The binder covers a surface made of neighbouring strands, a helix and the short tail after that helix, on a GIY-YIG nuclease family protein from Bacteroidota. It is an antibody Fv, and numbering runs sequentially along each chain shown.

Target sequence: MFFVYVIKSRNFEFLYKGHCQDLEERLKQHNAGQTKSIKSYIPFDLIYHEQFESRPEAIKREKYFKSAAGRRYLKSKLAP

Starting design: VH: QVQLVESGPGRVKPSQTLSLTCTVSGDSFSFIFYQLNWIRQPAGKELEWIGRIYNGRSTYYNPSLKSRVTISVDRSKNEFSLTLNSVTAADTAVYFCGREEGPISLAYWGQGTLVTVSS VL: AIQMTQSPSTLSASVGDRVTITCRASQDIIIILAWYQQKPGKAPKLLIYDASNLASGVPTRFSGSGSGTEFTLTISSLQPDDFASYYCQQVVYPQTFGRGTKVEIK

All structures and outcomes here are computed from models of the interface, not measured. Each step makes one or two swaps in the parent, the best design so far. Binder residues are marked heavy or light, and all others belong to the target.

## Step 1: light 32

Is I to A at light position 32 beneficial, detrimental or neutral? It is predicted to be detrimental. The CDR-L1 isoleucine rests against Y73 and K77 on the target helix, whereas alanine makes no lasting contact, probably because it is too short. Light D28 also loses its salt bridge to target R72.

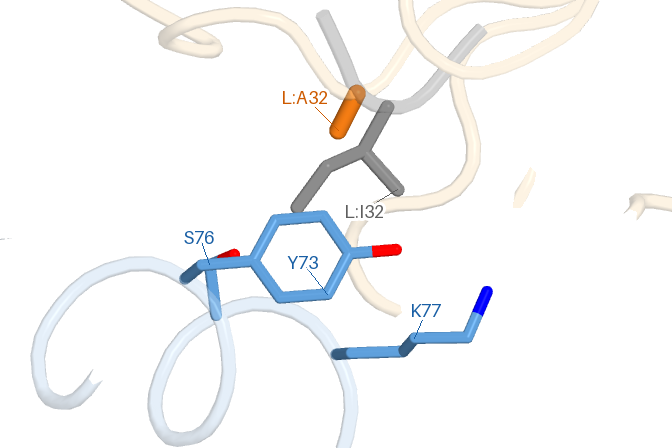
I to A at light position 32, with the old side chain gray, the new one orange, and target Y73, S76 and K77 blue. Throughout, dashed lines are the polar contacts of just the one model drawn; the discussion ignores those that don't recur across predictions.

## Step 2: light 92

Does V to I at light position 92 impair binding? No, predicted binding is left intact, and the parent stays. Both side chains contact target S76 from CDR-L3. The extra carbon finds no new partner, and neighbouring light Y93 loses its backbone hydrogen bond to S76.

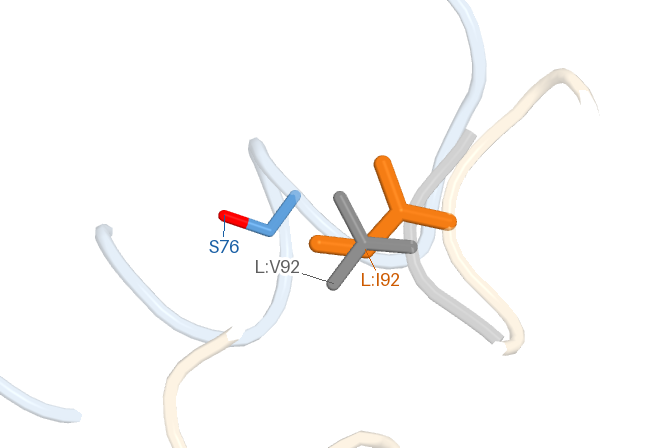
V to I at light position 92, beside target S76.

## Step 3: light 32

How does I to N at light position 32 compare with the parent? It is expected to underperform. Asparagine hydrogen-bonds to target S76 but gives up the packing against Y73 and K77, and both light-chain contacts with R72 disappear. Together with the alanine result, this suggests the position needs hydrophobic bulk.

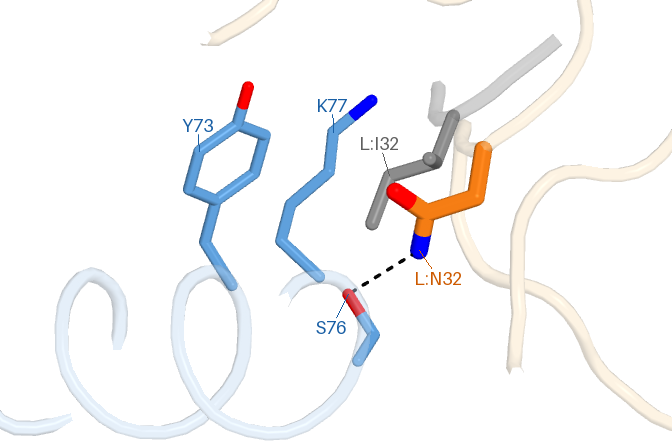
I to N at light position 32, with target Y73, S76 and K77.

## Step 4: heavy 33 and 60

Is F to R at heavy position 33, with Y to R at heavy position 60, a downgrade? Yes, a predicted downgrade. In CDR-H1, heavy R33 still touches target L46 but loses E24 and the backbone hydrogen bond to H49. In CDR-H2, heavy R60 shifts its contacts along the target's tail, from L78 and A79 to A79 and P80. Either exchange of an aromatic ring for a flexible, charged chain could be responsible.

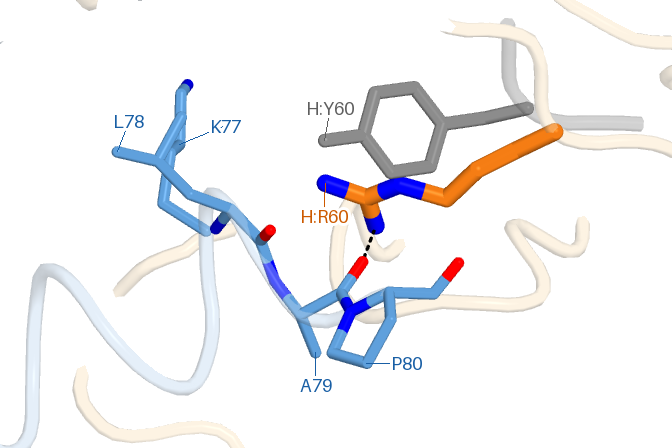
Y to R at heavy position 60, with target K77 through P80.

## Step 5: heavy 54 and light 92

Does Y to F at heavy position 54, with V to I at light position 92, gain or lose affinity? Neither: modelled affinity is conserved, and the parent stays. Lacking a hydroxyl, heavy F54 in CDR-H2 loses hydrogen bonds to target H49 and the Y48 backbone, but still lies against L46 and I47. Light I92 keeps the S76 contact. The ring may matter more than its hydroxyl.

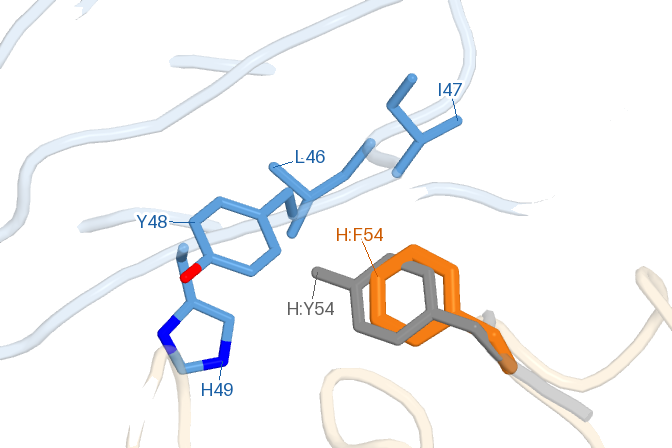
Y to F at heavy position 54, with target L46 through H49.

## Step 6: heavy 55 and 103

Are N to I at heavy position 55 and P to R at heavy position 103 bad news? For predicted binding they are neither good nor bad, and neither is kept. Heavy I55 loses the hydrogen bond to the target's L46 backbone. Heavy R103, in CDR-H3, keeps the E50 contact and gains a backbone hydrogen bond to Y48, but brings positive charge close to target R61. Gains and costs may cancel.

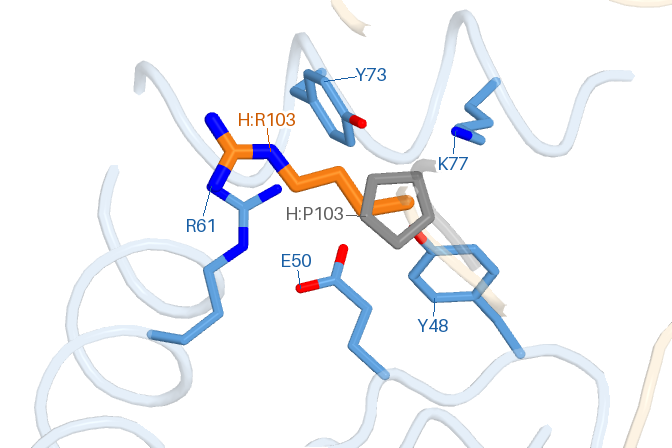
P to R at heavy position 103, with target Y48, E50 and R61.

## Step 7: heavy 54 and 58

Are Y to G at heavy position 54 and S to E at heavy position 58 helpful, harmful or neutral? Harmful, by prediction. Glycine loses all the tyrosine's contacts with the target strand from L46 to H49. Heavy E58 forms a salt bridge with target K8, where serine only grazes I47, but heavy R57 loses its bridge to D45. The missing ring is the likelier cause, though the swaps are not separated.

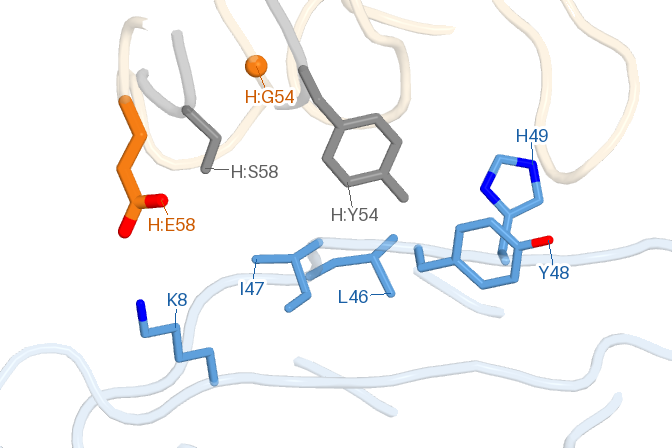
Y to G at heavy position 54 and S to E at heavy position 58, with target K8 and L46 through H49.

## Step 8: heavy 103

Does P to S at heavy position 103 impair binding? No, it improves predicted binding, and this variant becomes the parent. Proline's contact with target E50 gives way to a backbone hydrogen bond with Y48. Unlike proline, serine has a backbone NH to donate. Arginine also bonds to Y48 through its backbone, so serine's advantage may lie in doing so without a positive charge beside target R61.

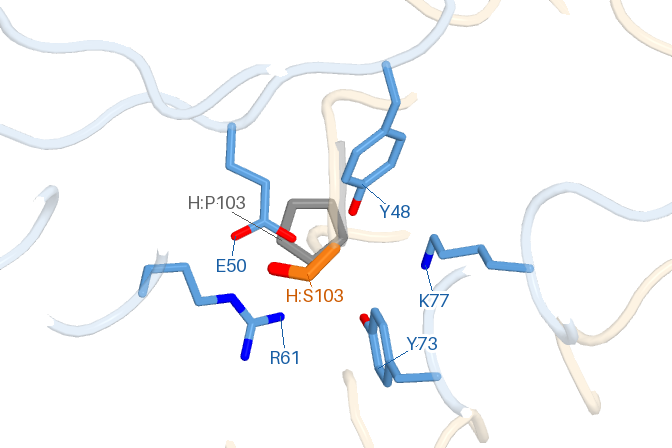
P to S at heavy position 103, with target Y48, E50 and R61.

## Step 9: heavy 33 and 35

How do F to L at heavy position 33 and Q to P at heavy position 35 fare against the parent? They are expected to fall short. Heavy L33 trades target E24 for L23, keeps L46 and gains a backbone hydrogen bond to H49. Heavy P35 loses glutamine's faint contact with Y48, while heavy N55 and heavy Y60 lose hydrogen bonds to the target backbone. Proline may distort the support for these loops.

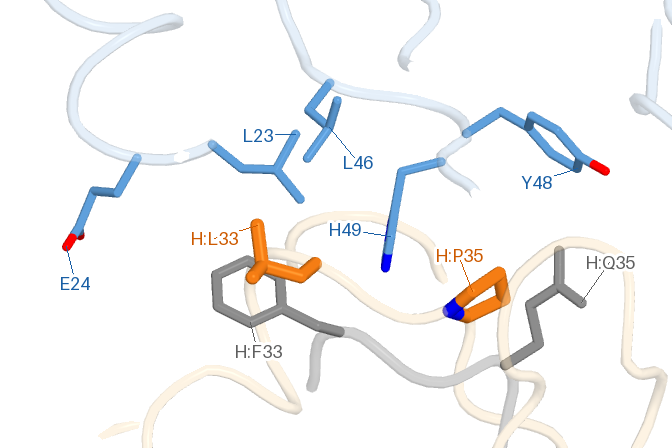
F to L at heavy position 33 and Q to P at heavy position 35, with target L23, E24, L46, Y48 and H49.

## Step 10: heavy 55 and light 93

Should N to L at heavy position 55, with Y to P at light position 93, count as a downgrade? No, it is a predicted upgrade, and both swaps carry forward. Heavy L55 replaces a hydrogen bond to the target's L46 backbone with packing against that residue, a plausible hydrophobic match. Light P93 gives up the S76 backbone bond and the P80 contact, keeps A79 and adds K77. Light I31 also meets target Y73. Neither swap can take the credit alone.

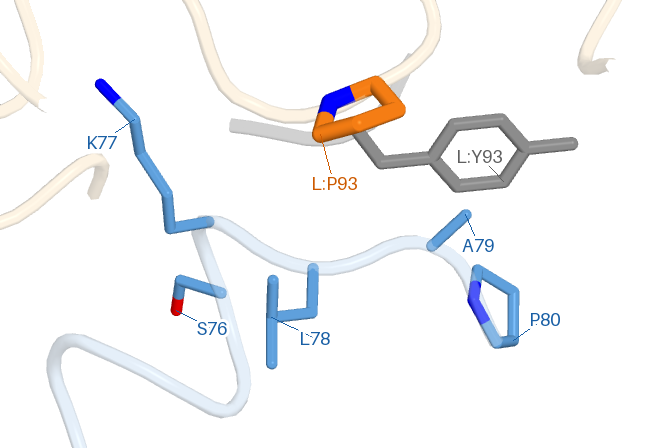
Y to P at light position 93, with target S76 through P80.

## Step 11: light 30 and 32

Do I to W at light position 30 and I to T at light position 32 raise or lower affinity? Predicted affinity falls sharply. In the parent, these isoleucines cover target R72, Y73, S76 and K77. The variant cannot be placed reliably, so its contacts are unknown. Tryptophan may crowd the helix, and small, polar threonine may cover it poorly.

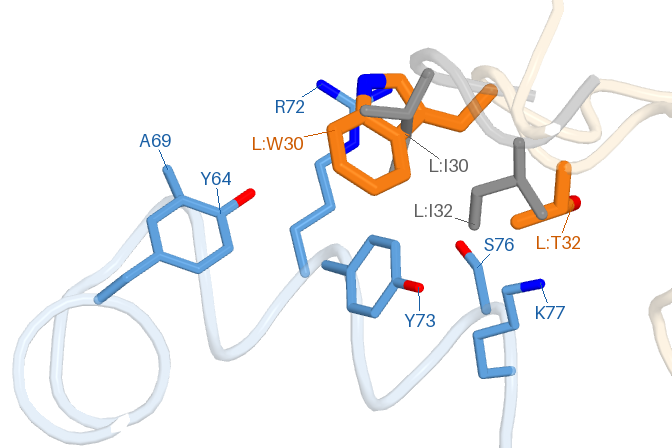
I to W at light position 30 and I to T at light position 32, with target R72, Y73, S76 and K77.

## Step 12: heavy 33 and light 32

Are F to L at heavy position 33 and I to L at light position 32 bad news? No, they are good news for modelled binding, and both join the parent. Heavy L33 keeps target L23 and the backbone bond to H49, while shedding packing against E24, L46 and H49. Light L32 touches Y73, S76 and K77, just as isoleucine does. These contacts do not explain the gain, though the result casts more suspicion on the proline in step 9.

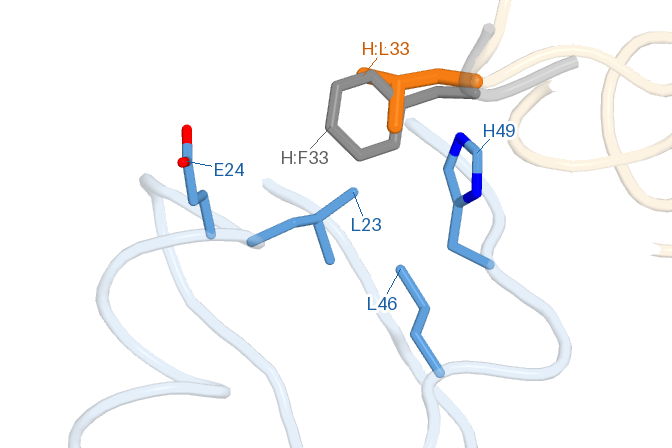
F to L at heavy position 33, with target L23, E24, L46 and H49.

## Step 13: light 91

Is V to D at light position 91 beneficial, detrimental or neutral? It is computed to be neutral and is not kept. Valine only brushes target K77, while aspartate forms a salt bridge with it. The cost of stripping water from the charges may offset this, as may lost heavy-chain contacts with target F3 and L23.

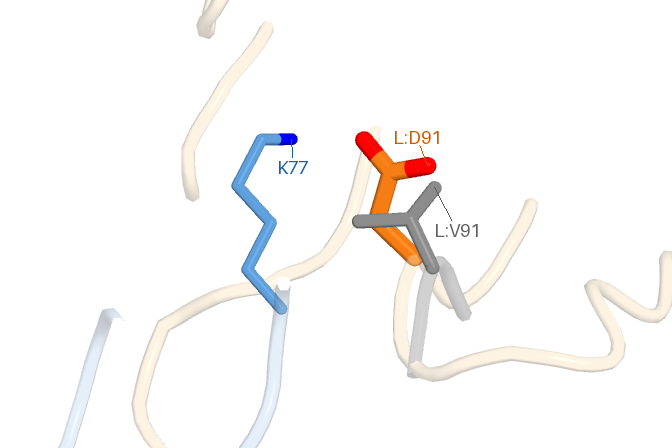
V to D at light position 91, beside target K77.

## Step 14: light 50 and 93

Do D to Y at light position 50 and P to L at light position 93 impair binding? Yes, predicted binding is severely impaired. In the parent, light D50 in CDR-L2 forms a salt bridge with target R61 and a hydrogen bond with Y73, while light P93 rests on K77. No dependable binding arrangement emerges for the variant. Losing the charge pair, adding bulk or loosening CDR-L3 could each contribute.

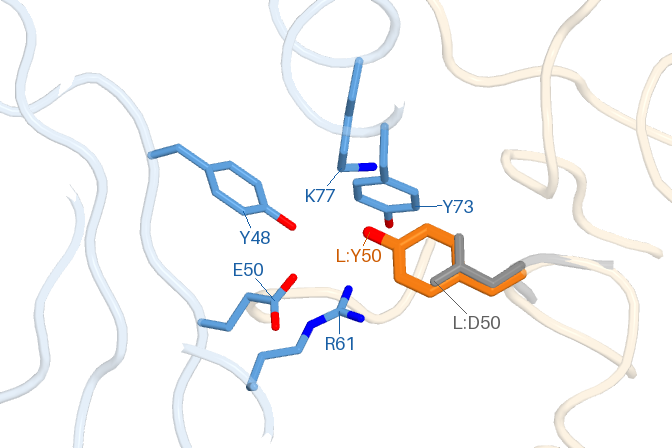
D to Y at light position 50, laid onto the parent's pose, with target R61, Y73 and K77.

## Step 15: light 92 and 95

How do V to I at light position 92 and Q to T at light position 95 compare with the parent? They are predicted to underperform it. Light I92 still meets target S76, and neither residue at light position 95 has a lasting target contact. Light P93, however, loses its contact with K77, suggesting a shift in the loop.

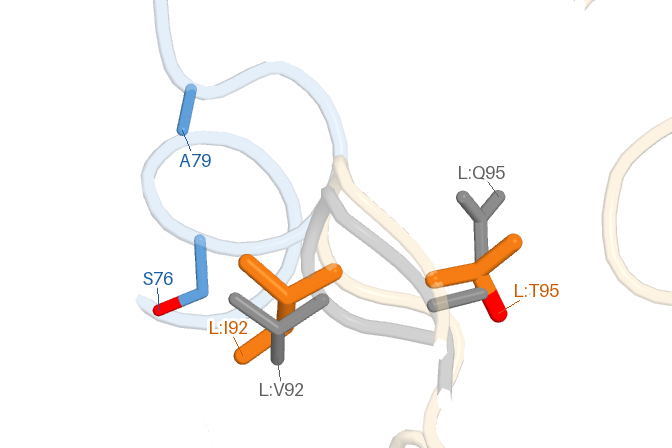
V to I at light position 92 and Q to T at light position 95, with target S76 and A79.

## Step 16: light 92

Is V to I at light position 92, on its own, a downgrade from this parent? Yes, a computed downgrade. The target S76 contact remains, but light P93 again loses K77, and heavy L33 loses L23. The same swap is neutral in step 2, so its effect depends on the surrounding design. A loop with proline next door may accommodate it less easily.

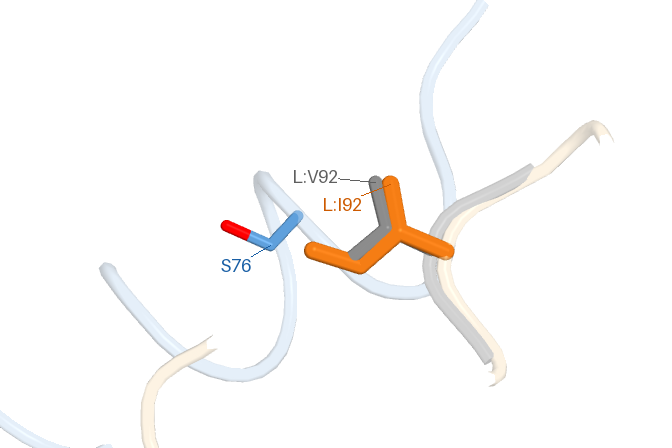
V to I at light position 92, next to target S76.

## Step 17: heavy 54 and light 91

Does Y to L at heavy position 54, with V to D at light position 91, gain or lose affinity? It loses predicted affinity. Tyrosine lies along target I47, Y48 and H49 and hydrogen-bonds to H49, whereas leucine retains only I47. Light D91 again forms a salt bridge with K77, apparently without making up the difference.

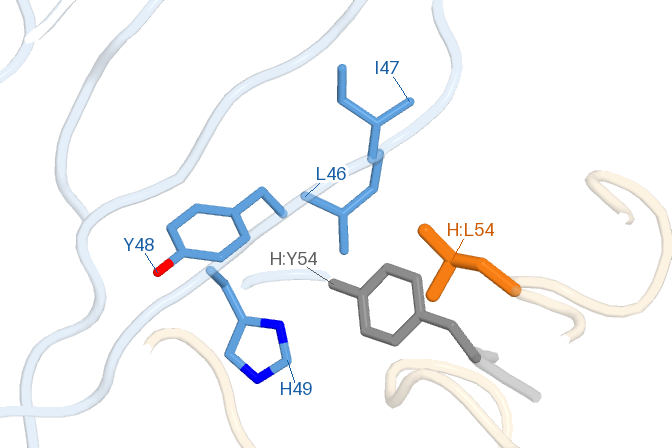
Y to L at heavy position 54, with target L46 through H49.

## Step 18: heavy 54

Is Y to L at heavy position 54, by itself, bad news? Yes, very bad news for predicted binding. Leucine scarcely reaches target I47 and loses Y48 and H49, suggesting that hydrophobicity cannot replace a flat ring here. The milder loss in step 17 implies that light D91 helps when this contact is weakened.

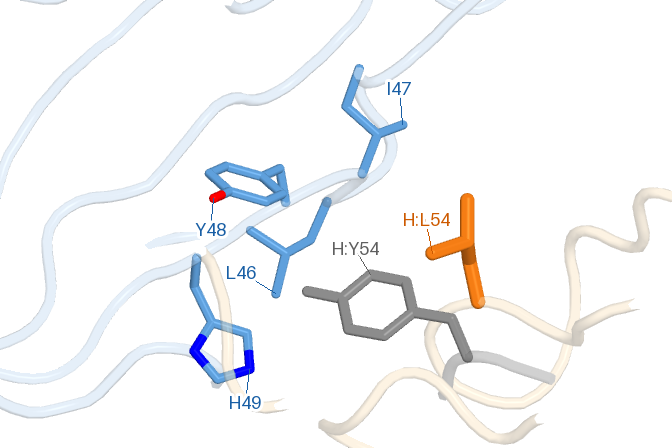
Y to L at heavy position 54, beside target L46, I47, Y48 and H49.

## Which design comes out ahead?

The design from step 12 is the best, with a confidently modelled interface and far better predicted binding than the start. Its heavy chain carries F to L at position 33, N to L at position 55 and P to S at position 103. Its light chain carries I to L at position 32 and Y to P at position 93.

Final design: VH: QVQLVESGPGRVKPSQTLSLTCTVSGDSFSFILYQLNWIRQPAGKELEWIGRIYLGRSTYYNPSLKSRVTISVDRSKNEFSLTLNSVTAADTAVYFCGREEGSISLAYWGQGTLVTVSS VL: AIQMTQSPSTLSASVGDRVTITCRASQDIIILLAWYQQKPGKAPKLLIYDASNLASGVPTRFSGSGSGTEFTLTISSLQPDDFASYYCQQVVPPQTFGRGTKVEIK

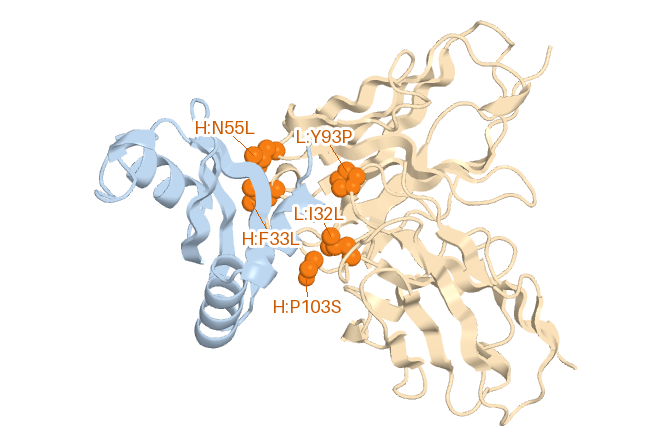
The whole final complex, with the target pale blue, the binder pale orange and side chains that differ from the start as orange spheres.

## What does this target want from a binder?

Along the target strand from L46 to H49, the predictions favor an aromatic ring at heavy 54 and a small, uncharged residue at heavy 103 whose backbone can bond to Y48. Leucines at heavy 33 and 55 suit target L23 and L46, although each improves the design only as part of a tested pair.

On the helix from R72 to K77, they favor leucine or isoleucine at light 32, and valine at light 92 beside proline at light 93. Isoleucine at light 30 and aspartate at light 50, which pairs with target R61, also look worth keeping, on evidence from double swaps.

The predictions argue against small or polar residues at light 32, removing the ring at heavy 54 and, less certainly, proline at heavy 35 or arginines at heavy 33 and 60. Added salt bridges yield no design that beats its parent, so preserving close packing on the strand and helix comes first.